This antibody Fv covers a patch of strands, loops and short helices on a carbonic anhydrase from Gammaproteobacteria. All structures and binding effects here are predictions, not measurements.

Target: MYWGDLSSEYALCSSGVNQSPVNIVTDNVIEADLPPLVLNPHISEIDMVNNGHTIQANIKGNNTFTNDAGSFNLLQFHFHAPSEHTIDSKSFPLEVHFVHADQDARLAVIGVMFEVGKSNPELAQMWKDMPEANQSKKMLINALTKVKLLPEKKSYYRLNGSLTTPPCTEGVRWFILKDTIEASQEQIDKFHNVIGTDTNRPTQPINARVILQ

Starting binder: VH: DVQLQESGPSLVKPSQTLSLTCSVTGDSFWYEPWSWIRKFPGNRLEYMGYVYLLKNKLYNPSLKSRISITRDTSKNQYYLDLNSVTTEDTATYYCANLQYEYWGQGTLVTVSA VL: DIVLTQSPATLSVTPGNSVSLSCRASQSVGNLYHWYQQKSHESPRLLIKAASTRDSGIPSRFSGSGSGTDFTLSINSVETEDFGMYFCQQSFFGLSTFGGGTKLEIK

Backbone model:
Amino acid sequence: MYWGDLSSEYALCSSGVNQSPVNIVTDNVIEADLPPLVLNPHISEIDMVNNGHTIQANIKGNNTFTNDAGSFNLLQFHFHAPSEHTIDSKSFPLEVHFVHADQDARLAVIGVMFEVGKSNPELAQMWKDMPEANQSKKMLINALTKVKLLPEKKSYYRLNGSLTTPPCTEGVRWFILKDTIEASQEQIDKFHNVIGTDTNRPTQPINARVILQ
Amino acid sequence: DVQLQESGPSLVKPSQTLSLTCSVTGDSFWYEPWSWIRKFPGNRLEYMGYVYLLKNKLYNPSLKSRISITRDTSKNQYYLDLNSVTTEDTATYYCANLQYEYWGQGTLVTVSA
Amino acid sequence: DIVLTQSPATLSVTPGNSVSLSCRASQSVGNLYHWYQQKSHESPRLLIKAASTRDSGIPSRFSGSGSGTDFTLSINSVETEDFGMYFCQQSFFGLSTFGGGTKLEIK
Repeated sequence: MYWGDLSSEYALCSSGVNQSPVNIVTDNVIEADLPPLVLNPHISEIDMVNNGHTIQANIKGNNTFTNDAGSFNLLQFHFHAPSEHTIDSKSFPLEVHFVHADQDARLAVIGVMFEVGKSNPELAQMWKDMPEANQSKKMLINALTKVKLLPEKKSYYRLNGSLTTPPCTEGVRWFILKDTIEASQEQIDKFHNVIGTDTNRPTQPINARVILQ
Repeated sequence: DVQLQESGPSLVKPSQTLSLTCSVTGDSFWYEPWSWIRKFPGNRLEYMGYVYLLKNKLYNPSLKSRISITRDTSKNQYYLDLNSVTTEDTATYYCANLQYEYWGQGTLVTVSA
Repeated sequence: DIVLTQSPATLSVTPGNSVSLSCRASQSVGNLYHWYQQKSHESPRLLIKAASTRDSGIPSRFSGSGSGTDFTLSINSVETEDFGMYFCQQSFFGLSTFGGGTKLEIK
């Protein structure tokens, strides 16, 4: 689906040169001493929303991560199936985006890929009774470093990109974690059945961008 | 319970800027889309635009040169500014969040000399 | 931009009879398509969400059907409280749009 073709207001979706998602060609990634992601997560109340495009967890509370560029507060996380980013042209069955902002509303997103494997205990709890479109449900989630929504190792690919949905706003700081986590095929199918369609944007040209590791 | 209430002038002269405030009370998520919608005297609804993810905005193309939607989370408010109004901008203006089906009661704004 | 075309513009009905209101999208919106009722001096009220699901508290005489580009709101045994404006609305992509509306009036 080509977002820019659906509305003139979304011209960045077709004309932007720093668009997400991308295919990460690992041979082209540049080695760097990237600063670690320092996470300060807390037990949080979430409002789990089905917005017709994904299941999204809206977060109450102060969950931050920091690196050289500053401190970013977690706003929400949501899922795409199949994955939006690809690595060496490999598509993953599920990708989660943890969307953050700093005090100036600059965006930073941590992305994590899933592989098919063992049932994910956090998805089992969260997706037990997924809301239908335009519905929401409140629940508690443990600190993200203590649940199976992030891999143990936080090494990452670093690039600049965009929101992957309209308005496709550029200037987004992306941190794609190298390690994957697992979900069962049944869990991935459950997400697909609830949404009823693929939720990923096609990969976009990298253009002049550099990906670091 | 979340409640939305529009406030601002009921009469604006042509060529001026129409400025409205939406006050939001209750427990809400400011990074969901928060929108302005208007209903013309002929009962046509027009989605004017929204603010999303704190600073990201999307406006109806027919209005984009004239419209600004901004927010102040410290005051639990978001705003509509519509520049260079004409009598064709006479309408009832609603603030709304369609994800949660929150609607204000609406405020009638008349544009006349 | 996704254009929603509603028909008819006005529908006169005797209470107790059944009616159907039509909405056509300029391109497919899947099932991300909703119906609102608006009575005079009130805010719009969601009736049907995601093509066919009644919102909480909506009487069973209201039902929605269709998918893709063609959608129908049906009202079995119209009651006097049902007259007013009916709008379809899509939430499939970017900025939402409303149809032009159908006025339901008592004959």

Binder residues carry H: (heavy) or L: (light) and are numbered sequentially along each chain; target residues have no prefix. Each design is built from, and compared with, the parent: the best so far.

## Two rings in the heavy chain

Is binding lost with H:Phe29 to Tyr and H:Tyr100 to Phe? Yes, predicted binding declines sharply, and no reliable pose emerges. In the parent, H:Phe29 lies against Asp47, Asn58 and Lys60, while H:Tyr100 hydrogen-bonds to Asp47 and Asn58. One ring gains a hydroxyl and the other loses one; either change could be responsible.

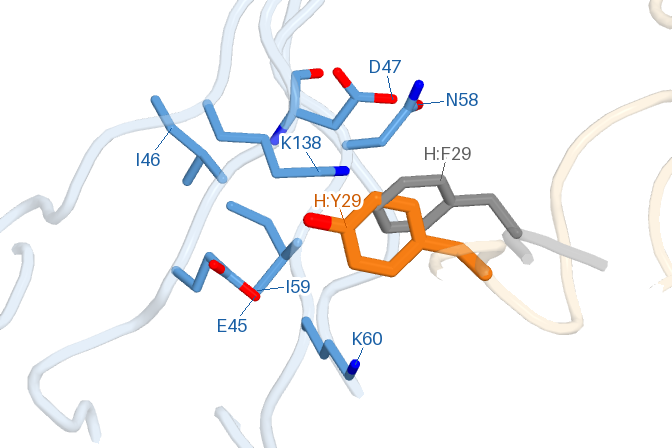
H:Phe29 to Tyr near Asp47, Asn58 and Lys60, with the old side chain gray, the new orange and target residues blue. Each close-up shows one of several predicted models, with close polar atoms joined by dashes; the discussion ignores those that don't recur across predictions.

## Positions 91 and 93 of CDR-L3

What happens to affinity with L:Ser91 to Asp and L:Phe93 to Ala? Predicted affinity falls steeply, leaving the pose uncertain. Alanine cannot fill the space L:Phe93 occupies among Trp3, Leu6, Tyr10 and Pro166. Aspartate also adds charge where L:Ser91 makes a backbone hydrogen bond to His53.

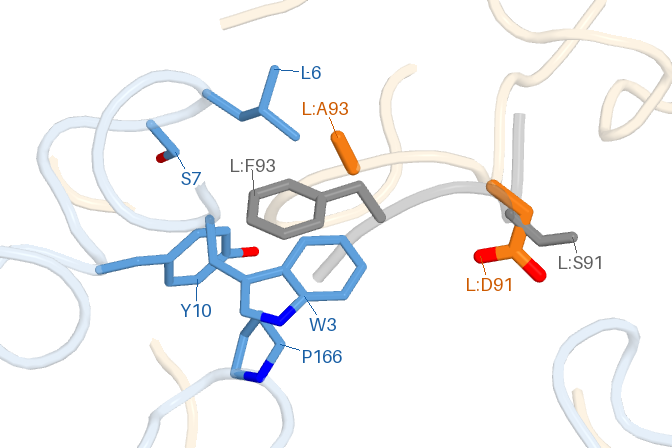
L:Phe93 to Ala and L:Ser91 to Asp, overlaid on the parent's pose near Trp3, Leu6 and Tyr10.

## A threonine and an arginine

If we introduce H:Asn56 to Thr and L:Leu32 to Arg, does binding go down? Yes, it drops in the model. Threonine trades a hydrogen bond to Thr169 for contact with Pro167. Arginine hydrogen-bonds to His53, whereas leucine touched Gly52. The new contacts apparently do not repay the old.

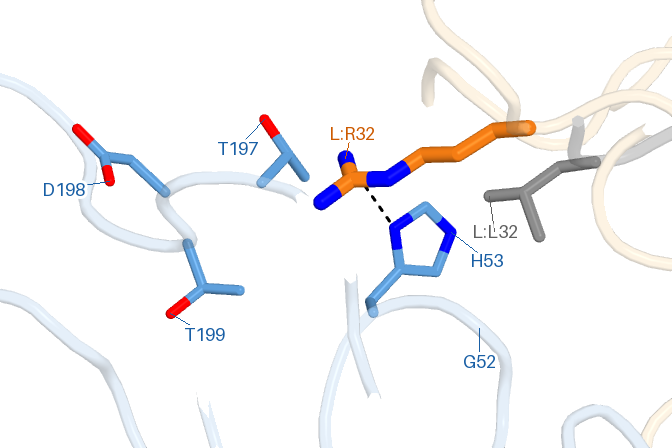
L:Leu32 to Arg beside Gly52 and His53.

## Moving a positive charge

Does binding suffer with H:Lys57 to Asn and L:Gly30 to Arg? No, it is predicted to improve, and this design becomes the parent. H:57 only grazes Pro167 either way. Glycine made no lasting contact, but arginine reaches Thr197 and hydrogen-bonds to the backbone of Gly52 and Ile195. That reach plausibly outweighs a lost bond between L:Asp1 and Leu6.

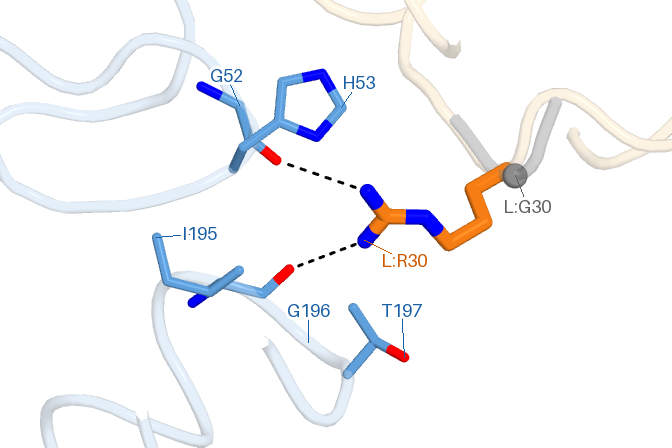
L:Gly30 to Arg near Gly52, Ile195 and Thr197.

## A larger ring, a shorter branch

How does affinity respond to H:Tyr52 to Trp and L:Leu95 to Val? Computed affinity falls a long way. Tryptophan, like tyrosine before it, only skims the target. Valine loses the backbone hydrogen bond L:Leu95 made to Tyr10, perhaps because branching near the backbone shifts the loop.

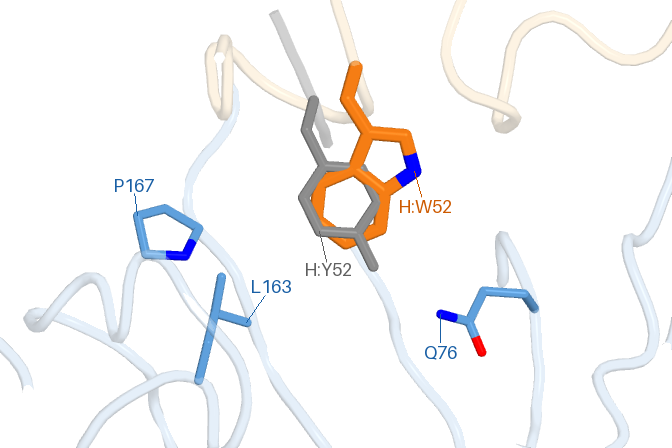
H:Tyr52 to Trp near Gln76, Leu163 and Pro167.

## CDR-H2 with CDR-H3

If we try H:Asn56 to Tyr and H:Gln99 to Leu, does binding drop? No, it is expected to hold steady, and the parent stays. Tyrosine exchanges the Thr169 hydrogen bond for one to the Ala105 backbone and rests against Leu107 and Thr169. Leucine keeps glutamine's contact with Val49 and adds Asn51.

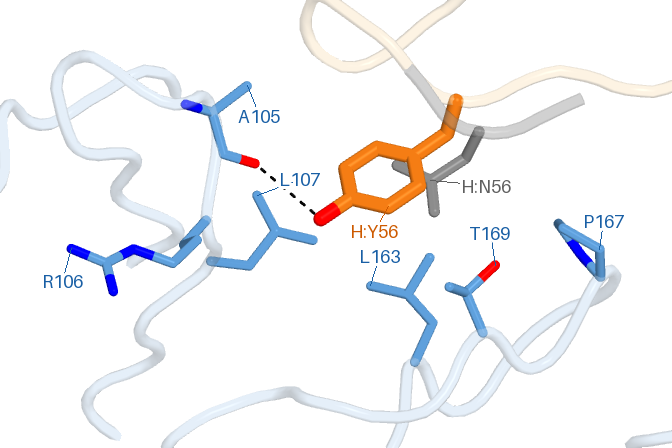
H:Asn56 to Tyr near Ala105, Leu107 and Thr169.

## Two rings and an acid

Is binding lost with H:Phe29 to Tyr, H:Tyr100 to Phe and H:Glu101 to Asp? Yes, the predicted decline is severe, with no trustworthy pose. H:Glu101 has no stable target contact, so suspicion returns to the two ring mutations beside Asp47 and Asn58.

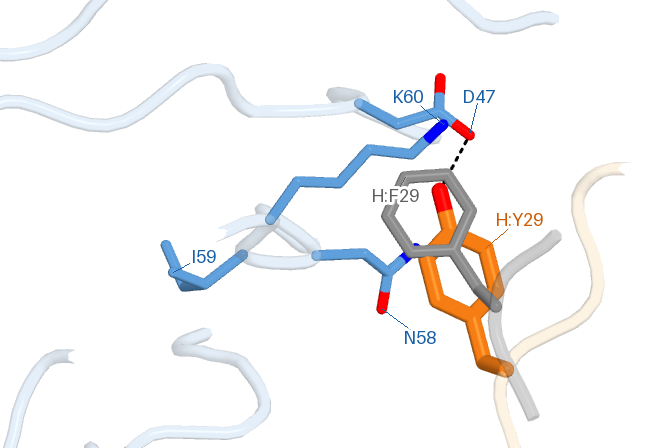
H:Phe29 to Tyr beside Asp47, Asn58, Ile59 and Lys60.

## Neighbors in CDR-H1

What happens with H:Asp27 to Glu and H:Ser28 to Tyr? Modelled affinity falls sharply. Glutamate keeps the Lys60 salt bridge and adds one to Lys138, but approaches the like-charged Glu45. Tyrosine loses serine's backbone bond to Lys60, and H:Phe29 leaves Asn58 and Ile59, suggesting a displaced loop.

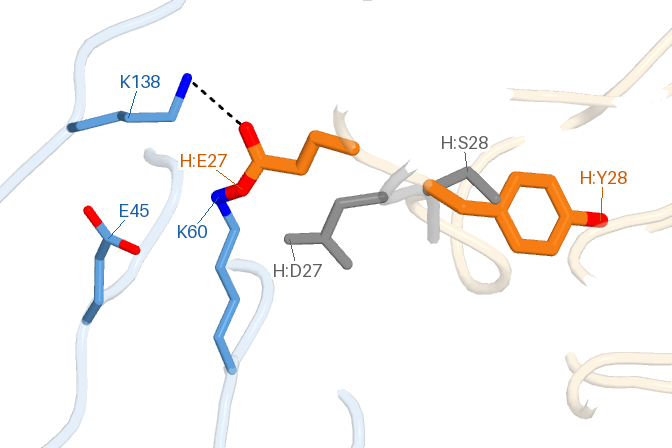
H:Asp27 to Glu and H:Ser28 to Tyr near Glu45, Lys60 and Lys138.

## Exchanging polarity

If we make H:Leu54 to Thr and L:Arg30 to Leu, does binding go down? Yes, steeply in the prediction, which settles on no dependable pose. Threonine offers less nonpolar surface where H:Leu54 meets Ala105, and leucine cannot supply arginine's side-chain hydrogen bonds.

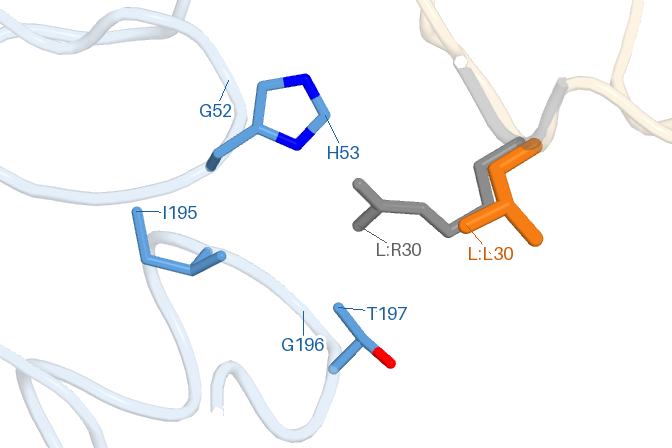
L:Arg30 to Leu, overlaid on the parent's pose near Gly52, Ile195 and Thr197.

## An aromatic on each chain

Is binding weakened by H:Asn56 to Tyr and L:Gly94 to Phe? No, predicted binding strengthens, giving a new parent. Tyrosine gives up the Thr169 hydrogen bond and lies against Leu107 and Thr169. Where glycine just brushed Tyr10, phenylalanine nestles among Trp3, His53, Thr165 and Pro166 and makes a backbone bond to Tyr10. Filling this space is the likelier benefit, since the earlier design with H:Tyr56 was neutral.

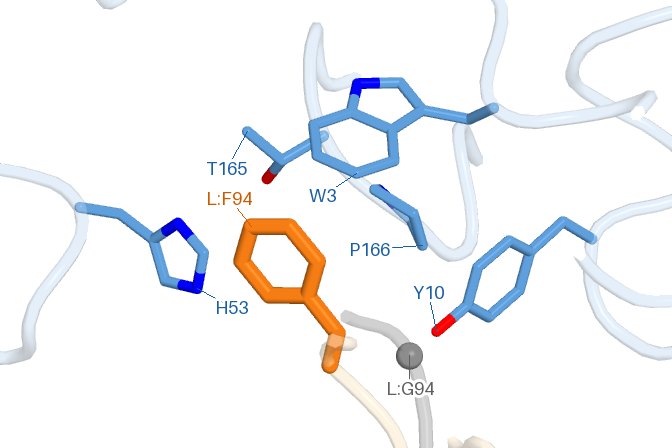
L:Gly94 to Phe among Trp3, His53, Thr165 and Pro166.

## Replacing two leucines

What do H:Leu53 to Phe and L:Leu32 to Met do to affinity? It is predicted to fall greatly. Methionine retains Gly52 and adds Ala133. Phenylalanine leaves Leu163 for Leu75, while H:Tyr31 loses its bond to the Leu75 backbone; the ring may be crowding it.

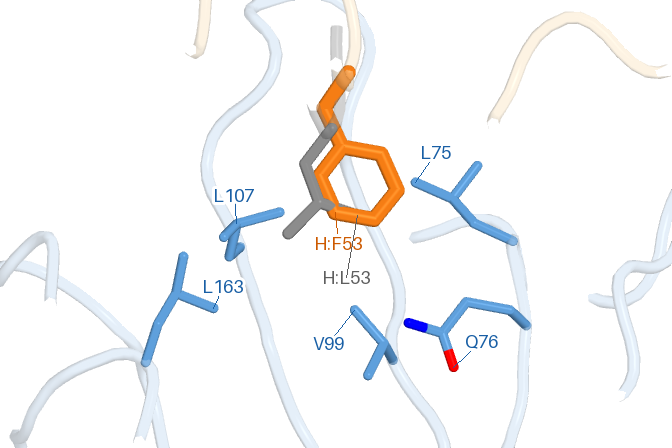
H:Leu53 to Phe near Leu75 and Leu163.

## Changes across three loops

If we introduce H:Tyr31 to His, H:Leu53 to Tyr and L:Arg30 to Leu, does binding drop? Yes, modelled binding goes down. Histidine loses tyrosine's bonds to the Ile59 and Leu75 backbone, and the ring at H:53 again swaps Leu163 for Leu75. L:Leu30 only skims Gly196 and Thr197, without arginine's hydrogen bonds.

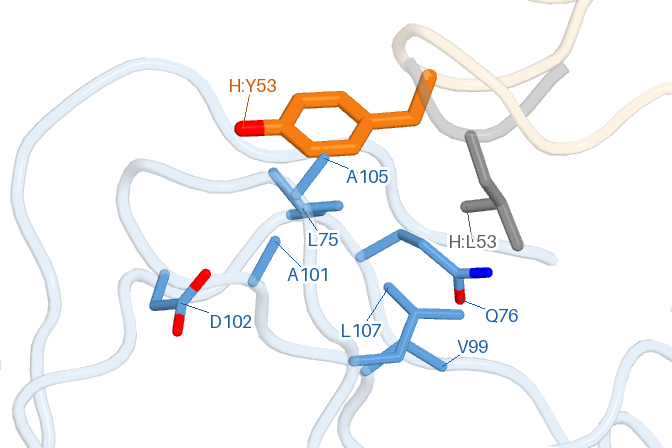
H:Leu53 to Tyr near Leu75, Gln76 and Leu107.

## CDR-H3 and the light framework

Is binding lost with H:Tyr100 to Phe and L:Lys49 to Leu? Yes, a large decline is predicted. Leucine touches Gln135 just as lysine did, but phenylalanine loses both hydrogen bonds and all steady target contact. With H:Phe29 unmutated this time, the missing hydroxyl is a stronger suspect.

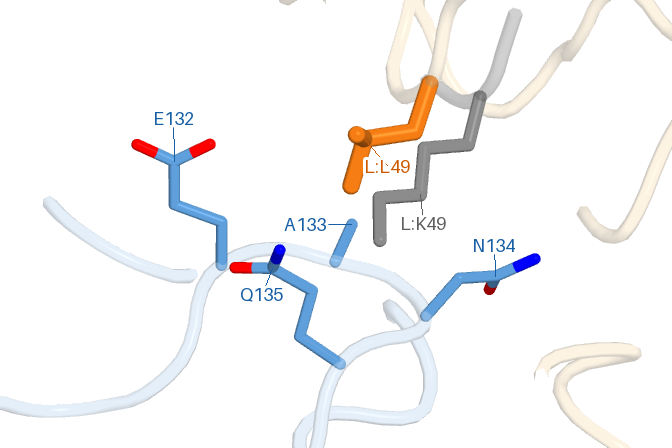
L:Lys49 to Leu near Glu132 and Gln135.

## A pair of histidines

What happens to affinity with H:Tyr52 to His and L:Phe94 to His? Computed affinity falls. H:52 loses its faint contact with Leu163. L:His94 touches Trp3, Tyr10 and Pro166 but gives up His53, Thr165 and the backbone bond to Tyr10. A smaller, polar ring probably fills this space less well.

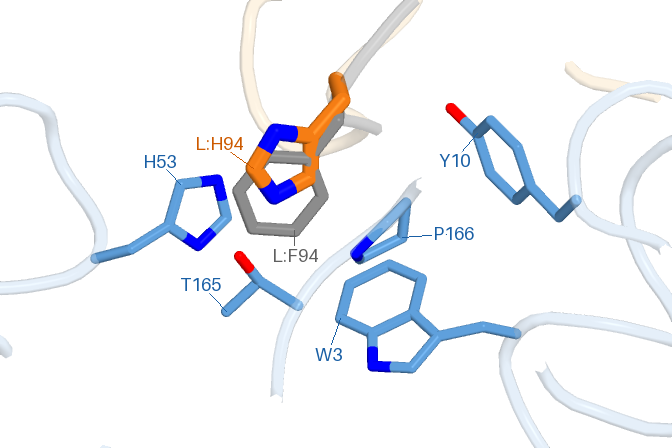
L:Phe94 to His among Trp3, Tyr10 and Pro166.

## Three heavy-chain positions

If we combine H:Ser28 to Val, H:Tyr52 to Trp and H:Tyr56 to Asp, does binding go down? No, it is expected to rise, and all three carry forward. Valine preserves the backbone bond to Lys60. Aspartate leaves Leu107, touches Pro167 and restores a hydrogen bond to Thr169. Tryptophan now sits against Leu163 and Pro167; it only skimmed the target in its earlier design, so its fit seems to depend on the other residues.

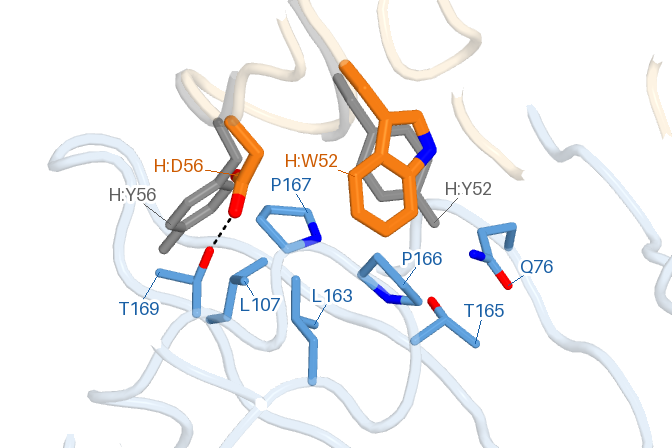
H:Tyr56 to Asp and H:Tyr52 to Trp near Leu163, Pro167 and Thr169.

## CDR-H1 with CDR-L2

Does binding decline with H:Phe29 to Ser, H:Tyr31 to Phe and L:Ala50 to Leu? Yes, markedly in the model. Serine loses the ring's contacts with Asp47, Asn58, Ile59 and Lys60. H:Phe31 stays against Leu75 and Gln76 but loses tyrosine's hydrogen bonds. Leucine's closer contact with Ala133 apparently cannot compensate.

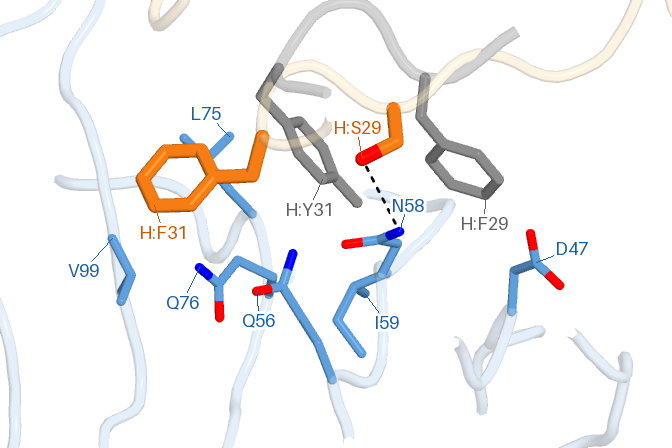
H:Tyr31 to Phe and H:Phe29 to Ser near Asn58, Ile59 and Leu75.

## What this surface favors

The best design has a confidently modelled interface and is predicted to bind far better than the start. It carries the new residues H:Val28, H:Trp52, H:Asp56, H:Asn57, L:Arg30 and L:Phe94.

Best design: VH: DVQLQESGPSLVKPSQTLSLTCSVTGDVFWYEPWSWIRKFPGNRLEYMGYVWLLKDNLYNPSLKSRISITRDTSKNQYYLDLNSVTTEDTATYYCANLQYEYWGQGTLVTVSA VL: DIVLTQSPATLSVTPGNSVSLSCRASQSVRNLYHWYQQKSHESPRLLIKAASTRDSGIPSRFSGSGSGTDFTLSINSVETEDFGMYFCQQSFFFLSTFGGGTKLEIK

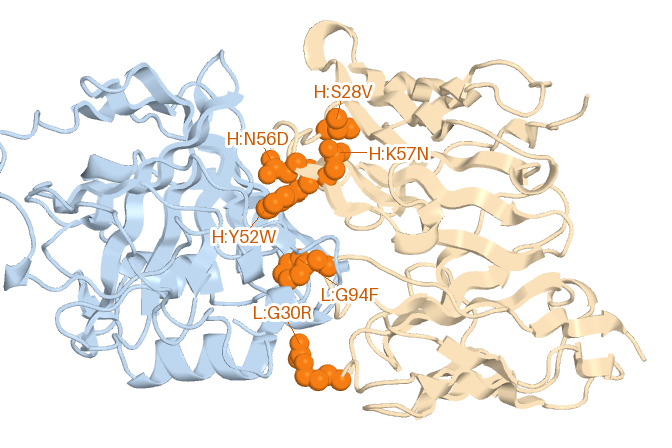
The whole complex, with the target pale blue, the binder pale orange and side chains that differ from the start as orange spheres.

Because mutations came in groups, each position's role is inferred. Around Asp47, Asn58 and Leu75, the predictions favor phenylalanine at H:29 and hydrogen-bonding tyrosines at H:31 and H:100, with H:Asp27 pairing with Lys60. Near Leu107, Leu163 and Pro167, they favor leucines at H:53 and H:54, and tryptophan at H:52 alongside an aspartate at H:56 that bonds to Thr169.

For the light chain, they favor phenylalanines at L:93 and L:94 against Leu6, Trp3 and Pro166, leucine at L:95 beside Tyr10, and an arginine at L:30 long enough to reach the Ile195 backbone. They argue against removing the hydroxyls at H:31 and H:100, placing rings at H:28 or H:53, and shrinking the side chains at H:29, L:93 or L:94.